# Fitting a helical minibinder to an Azospirillum response regulator

The site on this target, a two-component response regulator from Azospirillum, posed a problem of mixed chemistry. On one helix and the nearby loops, greasy side chains lay beside hydroxyls, charges and backbone groups. A binder had to cover the nonpolar surface without cutting polar atoms off from water and leaving them unpaired.

The target sequence, possibly a single domain of the protein: MIIVDDSKLSRMHVRAMVLRNKPDWSVVEAANGDELFSTLRDTPVDVAIIDYNMPGDNGVDTAAKLRRSHPGIHIAIITANAQDAVVSGIRAVGAAFMPKPLEEAQVVRFLNSTALPPRRPSPAPQG

The starting binder, of 88 residues: SNSFEKYEGEIATPEQALELYIKLVELEAARKIVKKHPELKDEYERVAKALKRTVKKADKNDGEIPLETALRLVEAYRRVKRKIRAVQ

A model of the two together, with the target as the first chain:
């Protein structure tokens, strides 16, 4: 799996939750979208947890690109921004929504869901 | 008085640095409550900005935070968090 977040401390937090619940999983990290796609050239990844707030492309934009190149990947997006437009964008790329402060139970629910087909991308709801 | 000066040159542990990050995230999530209570705004913004600057510097410095800075921020966080809880 890969964690995509520009904050090292944020990646430490997510990594600790993942490894506590999936100790046999391989966890790699990227600081942004460019590092994500550079890593994917050499490393097969089937699960991604992406922070929404990053310099350059945000987490939804990054997830949209990732969905196009890796249609079977499981994606979750972490954000402190739970506005309807942001949540709708997350759903539109077929990603799980995980609000900050991050709860371990939400991470575990996402990790367990990767035994099923990924969420289908859906159009954003009309306001 | 500078009650934390005795920790000069010491570095927070990785666990202590992570606790500051978690406190920042919790404090940012409280912004909606603070908007409803303007008497909290100045202290909230001061502490939230100081936490955010410190976490950002740590991310550039391999997660390292001066222990004196970490202890000062924990105390400032406790004070503002107590006031936020009091208006909930």

All structures and outcomes described here were predicted by a model, and none was checked by experiment. Each round altered the incumbent, meaning the best design so far, and was judged against it.

## The two helices facing target Leu9

Round 1 made the change Y21H in the binder's first helix, where Tyr21 lay against target Leu9, Ser10 and His13 and hydrogen-bonded to Ser10. The change was computed to be strongly unfavorable. No reliable binding pose emerged, perhaps because the smaller, more polar histidine ring could not cover the same surface.

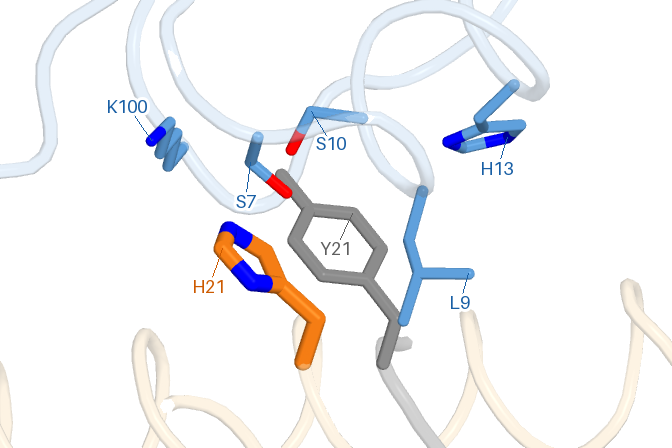
Y21H near target Leu9, Ser10 and His13, with the old side chain in gray, the new one in orange and target residues in blue. Throughout, dashed lines are the polar contacts of just the one model drawn; some don't hold up in repeat predictions, and the text doesn't count them.

Round 2 combined P14F, Y21I and D62Q. Besides the tyrosine, it replaced binder Pro14, which grazed target Met12, and the loop residue Asp62, which held target Lys8 through a salt bridge and a backbone hydrogen bond. Together these were computed to be highly unfavorable. The binder could not be placed with confidence; losing either the ring or the charge might have contributed, but no change was isolated.

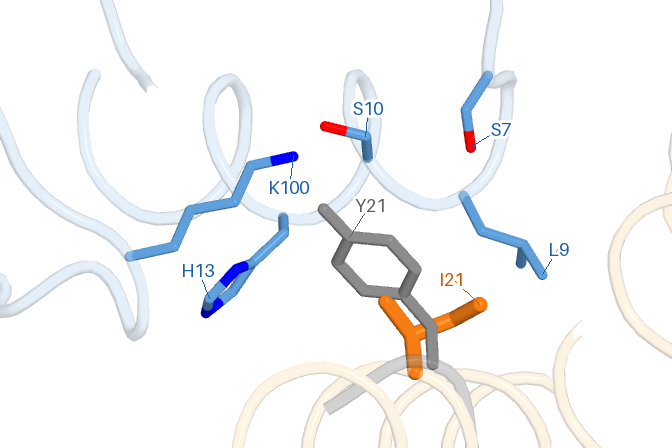
Y21I laid onto the earlier pose, beside target Leu9, Ser10 and His13.

In round 3, A58R replaced a second-helix alanine that only brushed target Leu9. The computed effect was very unfavorable, leaving no dependable pose. There was probably too little room for a long side chain.

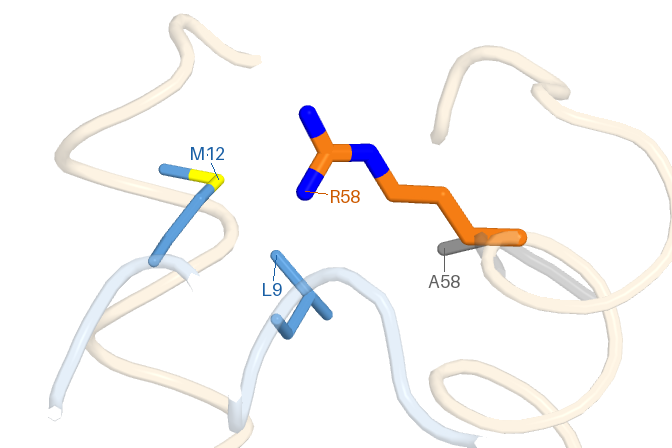
A58R laid onto the earlier pose, near target Leu9 and Met12.

Round 4 tried D59N. Binder Asp59, also in the second helix, rested against target Ser7 and Lys8 and hydrogen-bonded to Ser7 and the backbone of Lys8 and Leu9. Asparagine was computed to be sharply unfavorable, and the complex became uncertain. Those target residues lay at the start of a helix, where free backbone NH groups and a partial positive charge suit a carboxylate. A neutral amide of similar shape was probably a poor substitute.

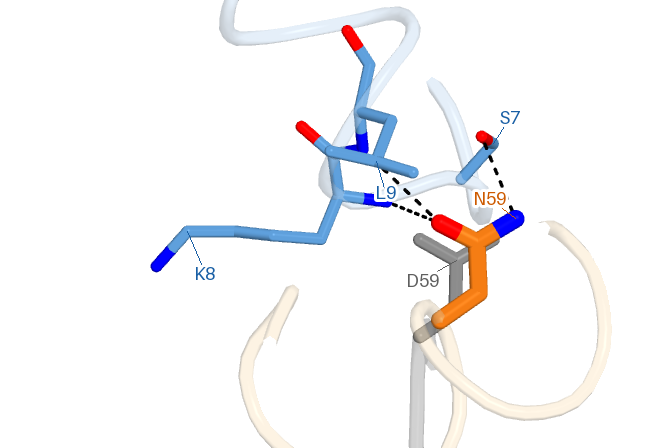
D59N beside target Ser7, Lys8 and Leu9.

Round 5 brought together Y21F, V55F and K56R. Binder Tyr21 gave up the hydroxyl available to target Ser10; in the second helix, Val55 had skimmed target Leu9 and Lys56 had no lasting partner. This set was computed to be strongly unfavorable and gave no trustworthy pose. Crowding at position 55 was as plausible a cause as the missing hydroxyl.

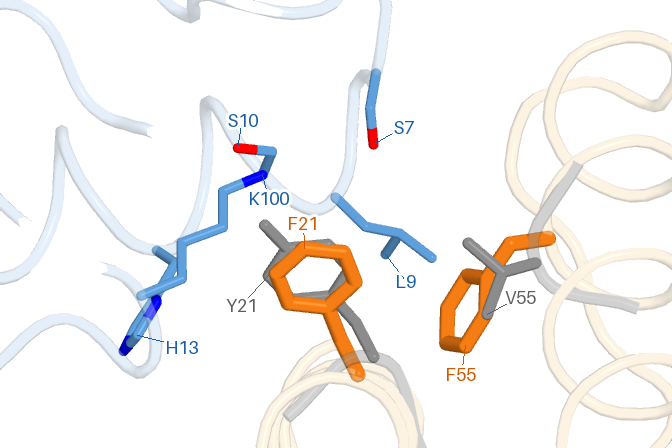
Y21F and V55F laid onto the earlier pose, with target Leu9, Ser10 and His13.

With D59W, round 6 put tryptophan in place of the aspartate bonded to target Ser7 and the adjoining backbone. The result was computed to be very unfavorable. No clear pose remained, as might be expected when a bulky ring displaces a compact, charged hydrogen-bond acceptor.

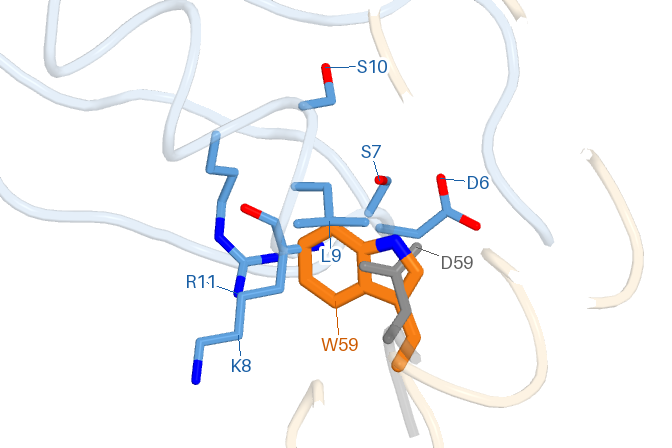
D59W laid onto the earlier pose, beside target Asp6 through Arg11.

## The first helix, from target His13 to Pro101

The starting design was still the incumbent in round 7, when L18F enlarged a first-helix leucine resting on target His13. The change was computed to be about neutral and was not kept. Phe18 reached both Met12 and His13 of the target, binder Val25 moved from target Lys100 and Pro101 to His13, and binder Glu28 met Pro101. Binder Tyr21 lost its hydrogen bond to target Ser10, so gains and losses may have cancelled.

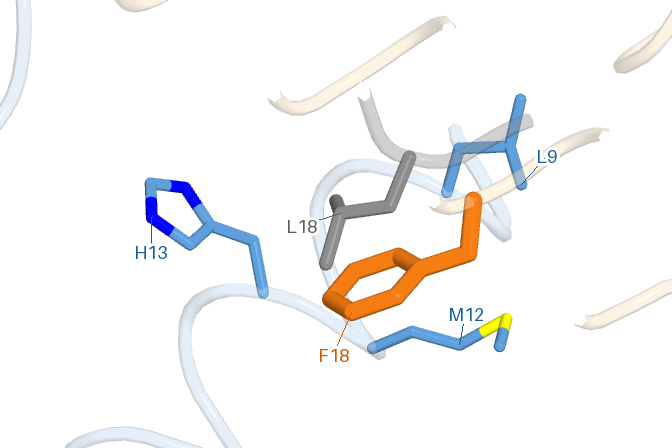
L18F with target Leu9, Met12 and His13.

Round 8 introduced A29R farther along that helix, where alanine touched target Pro101. Arginine was computed to be favorable, and this design became the incumbent. Arg29 kept the proline contact and hydrogen-bonded to the backbone of target Leu102, probably helping because its long arm could bring a donor to a loop carbonyl. Elsewhere, binder Leu18 gained target Met12, while binder Val25 and Glu28 shifted as in round 7 and Tyr21 again lost its hydrogen bond. Similar shifts had brought no benefit then, which pointed to the arginine's own bond.

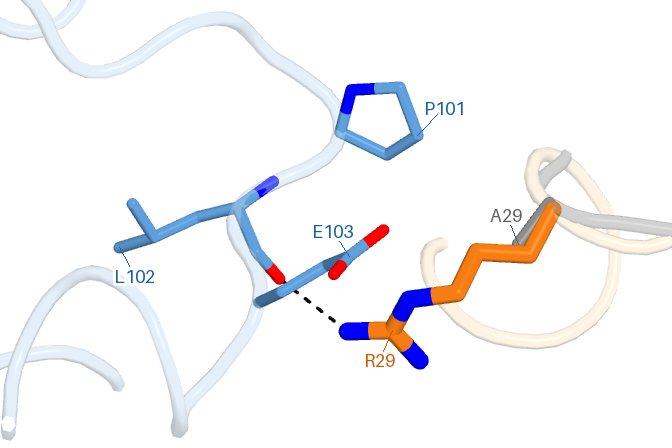
A29R with target Pro101, Leu102 and Glu103, the old binder laid onto the new pose.

Round 9 repeated Y21H in this new background, where the tyrosine lay on target Leu9, Ser10 and His13 without the hydrogen bond. Once more it was computed to be strongly unfavorable, with no reliable pose. This suggested that tyrosine's broad packing surface mattered more than its bond to the serine.

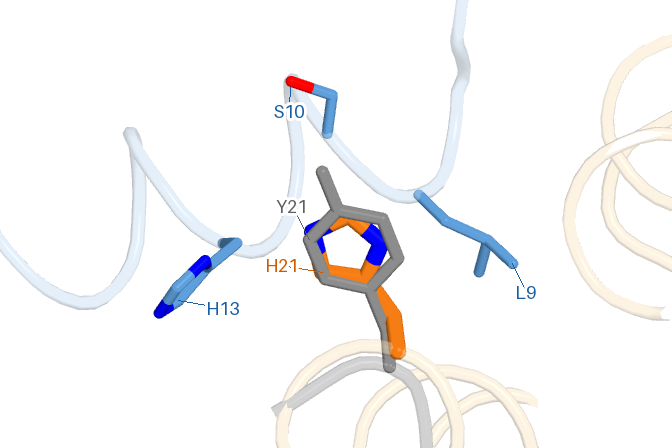
Y21H facing target Leu9, Ser10 and His13.

In round 10, A17W replaced a first-helix alanine in glancing contact with target Leu9. Tryptophan was computed to be highly unfavorable. The binding arrangement was left unresolved, possibly because the large ring could not fit between the two proteins.

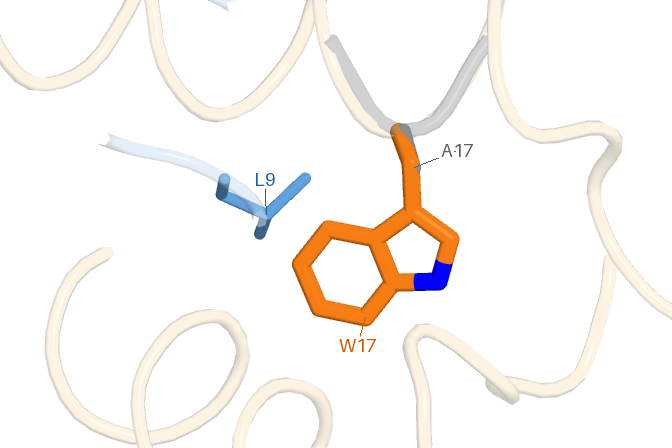
A17W next to target Leu9.

## The end of the second helix and its loop

Round 11 tested D59E, lengthening the aspartate that touched and hydrogen-bonded to target Ser7. The computed outcome was very unfavorable, without a credible pose. Since glutamate preserved the charge, the position seemed to require a particular reach as well.

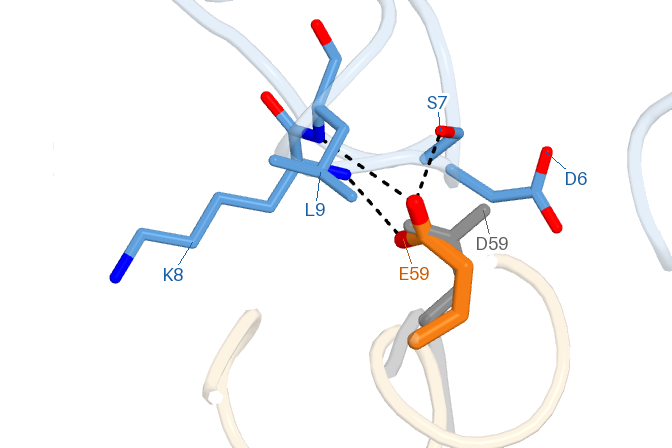
D59E beside target Asp6, Ser7, Lys8 and Leu9.

Round 12 made G63Q in the binder's loop, where glycine scarcely met target Lys8 and Leu9. It was computed to make little difference, and the incumbent stayed. Gln63 found no steady partner, perhaps because its polar end preferred water. Binder Arg29 gained target Glu103, and binder Asp59 gained packing and a backbone hydrogen bond with target Leu9. Against that, binder Glu28 left target Pro101, and the backbone of binder Asp62 lost its bond to target Lys8.

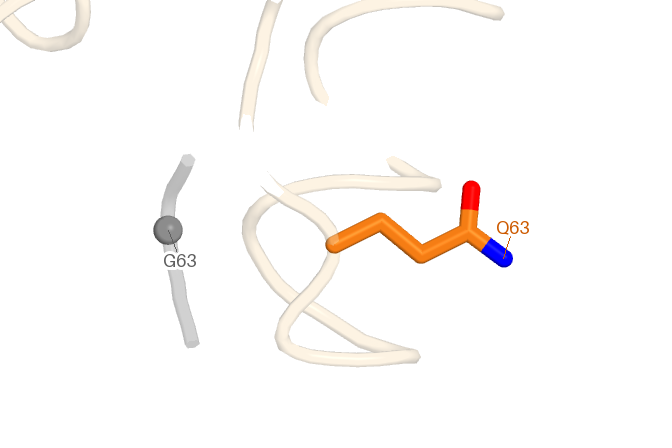
G63Q with the old binder laid onto the new pose and no target residue near enough to draw.

In round 13, A58M placed a flexible, nonpolar side chain where alanine had lightly touched target Leu9. Methionine was computed to be unfavorable. It did settle against Leu9, and binder Asp59 gained a hydrogen bond to that residue's backbone, so the contacts did not explain the result. Taken with A58R, it suggested that bulk here carried a cost.

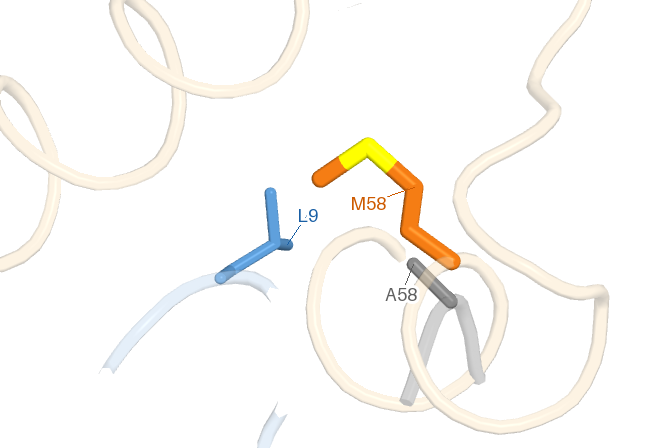
A58M beside target Leu9.

## The surface around target His13

Round 14 applied I22F to a first-helix isoleucine that leaned on target His13. The change was computed to be strongly unfavorable, and no convincing pose was found. A longer, rigid ring may have disturbed the fit around the histidine.

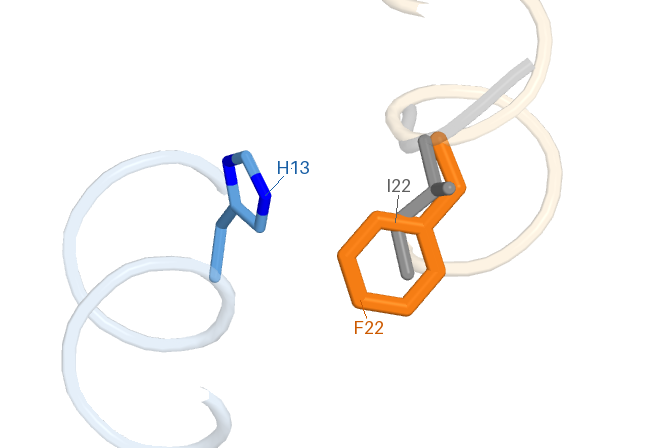
I22F next to target His13.

Round 15 tried D59G, removing the side chain that bonded to target Ser7. Glycine was computed to be very unfavorable and left the pose uncertain. With asparagine, tryptophan and glutamate also faring badly, the simplest inference was that this spot needed a short carboxylate.

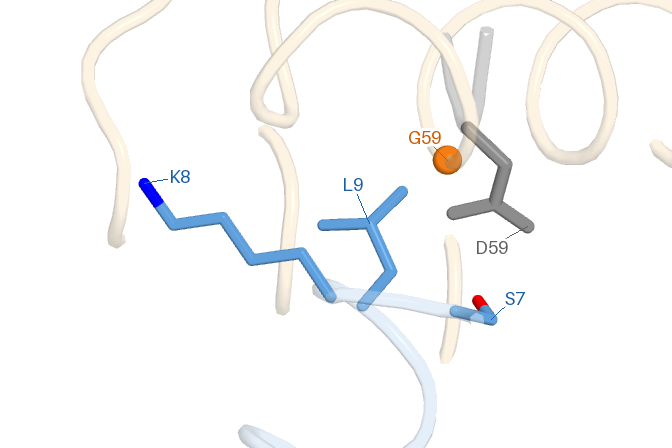
D59G with target Ser7, Lys8 and Leu9.

Round 16 joined Y21Q, V25S and A58L. Binder Tyr21 had covered target Leu9, Ser10 and His13, while binder Val25 touched the histidine and Ala58 grazed the leucine. The trio was computed to be highly unfavorable, with no dependable pose. Both lost nonpolar surface and added bulk at position 58 were consistent with earlier rounds, but their effects could not be separated.

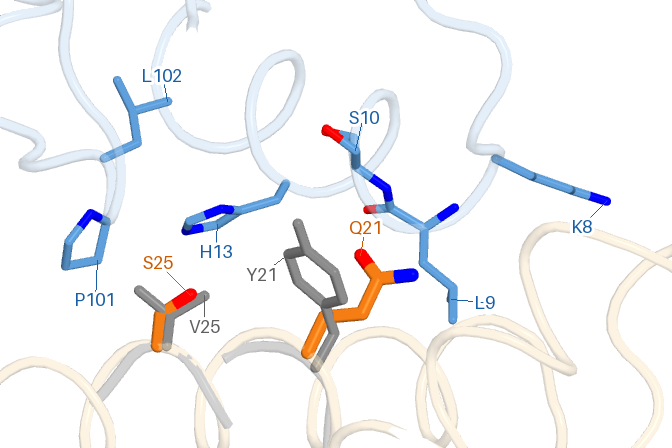
Y21Q and V25S laid onto the earlier pose, near target Leu9, Ser10, His13 and Pro101.

## The supporting helices and the loop near target Lys8

Round 17 made one change in each binder helix: K36G, A50I and V87I. None of the old residues had a persistent contact with the target. The combination was computed to be favorable, and all three joined A29R in the incumbent. The new residues made no steady contact either, although binder Asp59 gained a hydrogen bond to the backbone of target Leu9 and binder Glu28 lost target Pro101. An adjustment within the helical bundle was possible, but the contacts gave no clear explanation and no single change could be credited.

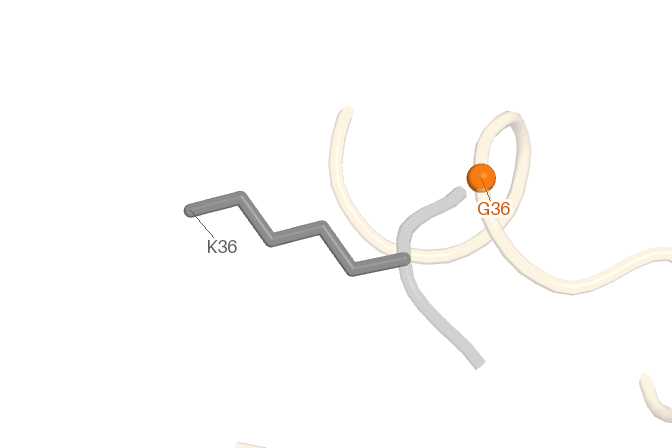
K36G, with no target residue close enough to be shown.

Round 18 made G63L at the loop glycine that only brushed target Lys8 and Leu9. Leucine was computed to be favorable and was carried forward. It nestled against target Lys8, Leu9 and Met12, while binder Glu28, Arg29 and Asp59 gained packing with target Pro101, Glu103 and Leu9, respectively. Binder Asp62 lost both its salt bridge and its backbone hydrogen bond to target Lys8. As glutamine had offered no advantage here in the earlier background, the likely benefit was nonpolar coverage, enough to outweigh the lost ion pair.

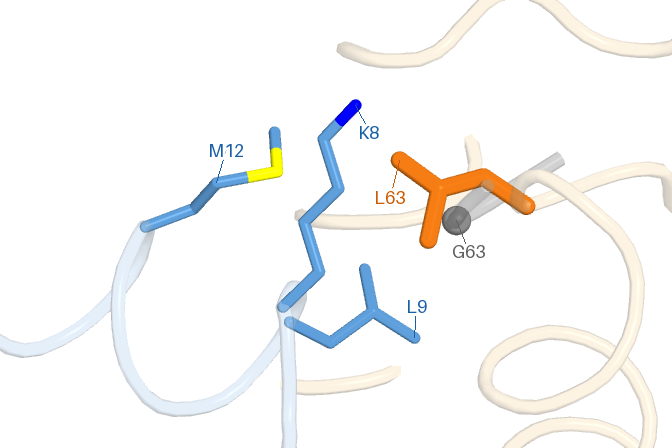
G63L with target Lys8, Leu9 and Met12.

## The whole interface

The best design carried A29R, K36G, A50I, G63L and V87I. It was computed to be far more favorable than the start, and its interface was predicted with confidence.

Its sequence: SNSFEKYEGEIATPEQALELYIKLVELERARKIVKGHPELKDEYERVAKILKRTVKKADKNDLEIPLETALRLVEAYRRVKRKIRAIQ

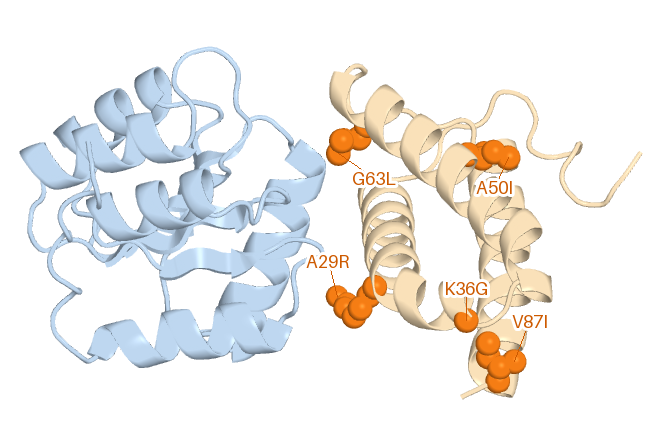
The final complex, with the target in pale blue, the binder in pale orange and side chains that differ from the start as orange spheres.

The predictions favored a nonpolar patch with a polar anchor on either side. Binder Leu18, Tyr21, Ile22 and Val25 gathered around target His13, with the broad tyrosine ring also covering target Leu9 and Ser10. Leucine at binder position 63 extended the coverage over target Lys8, Leu9 and Met12. One anchor was the short carboxylate of binder Asp59, bonded to target Ser7 and the start of the helix. The other was the long donor side chain of binder Arg29, reaching the backbone of target Leu102.

The predictions argued against changing the length or charge of binder Asp59, replacing Tyr21 with a smaller polar ring, enlarging Ala17 or Ala58, and putting phenylalanine at position 22. Light contact did not always mean spare room: added nonpolar bulk was favored at loop position 63, but disfavored at the two helical alanines facing target Leu9.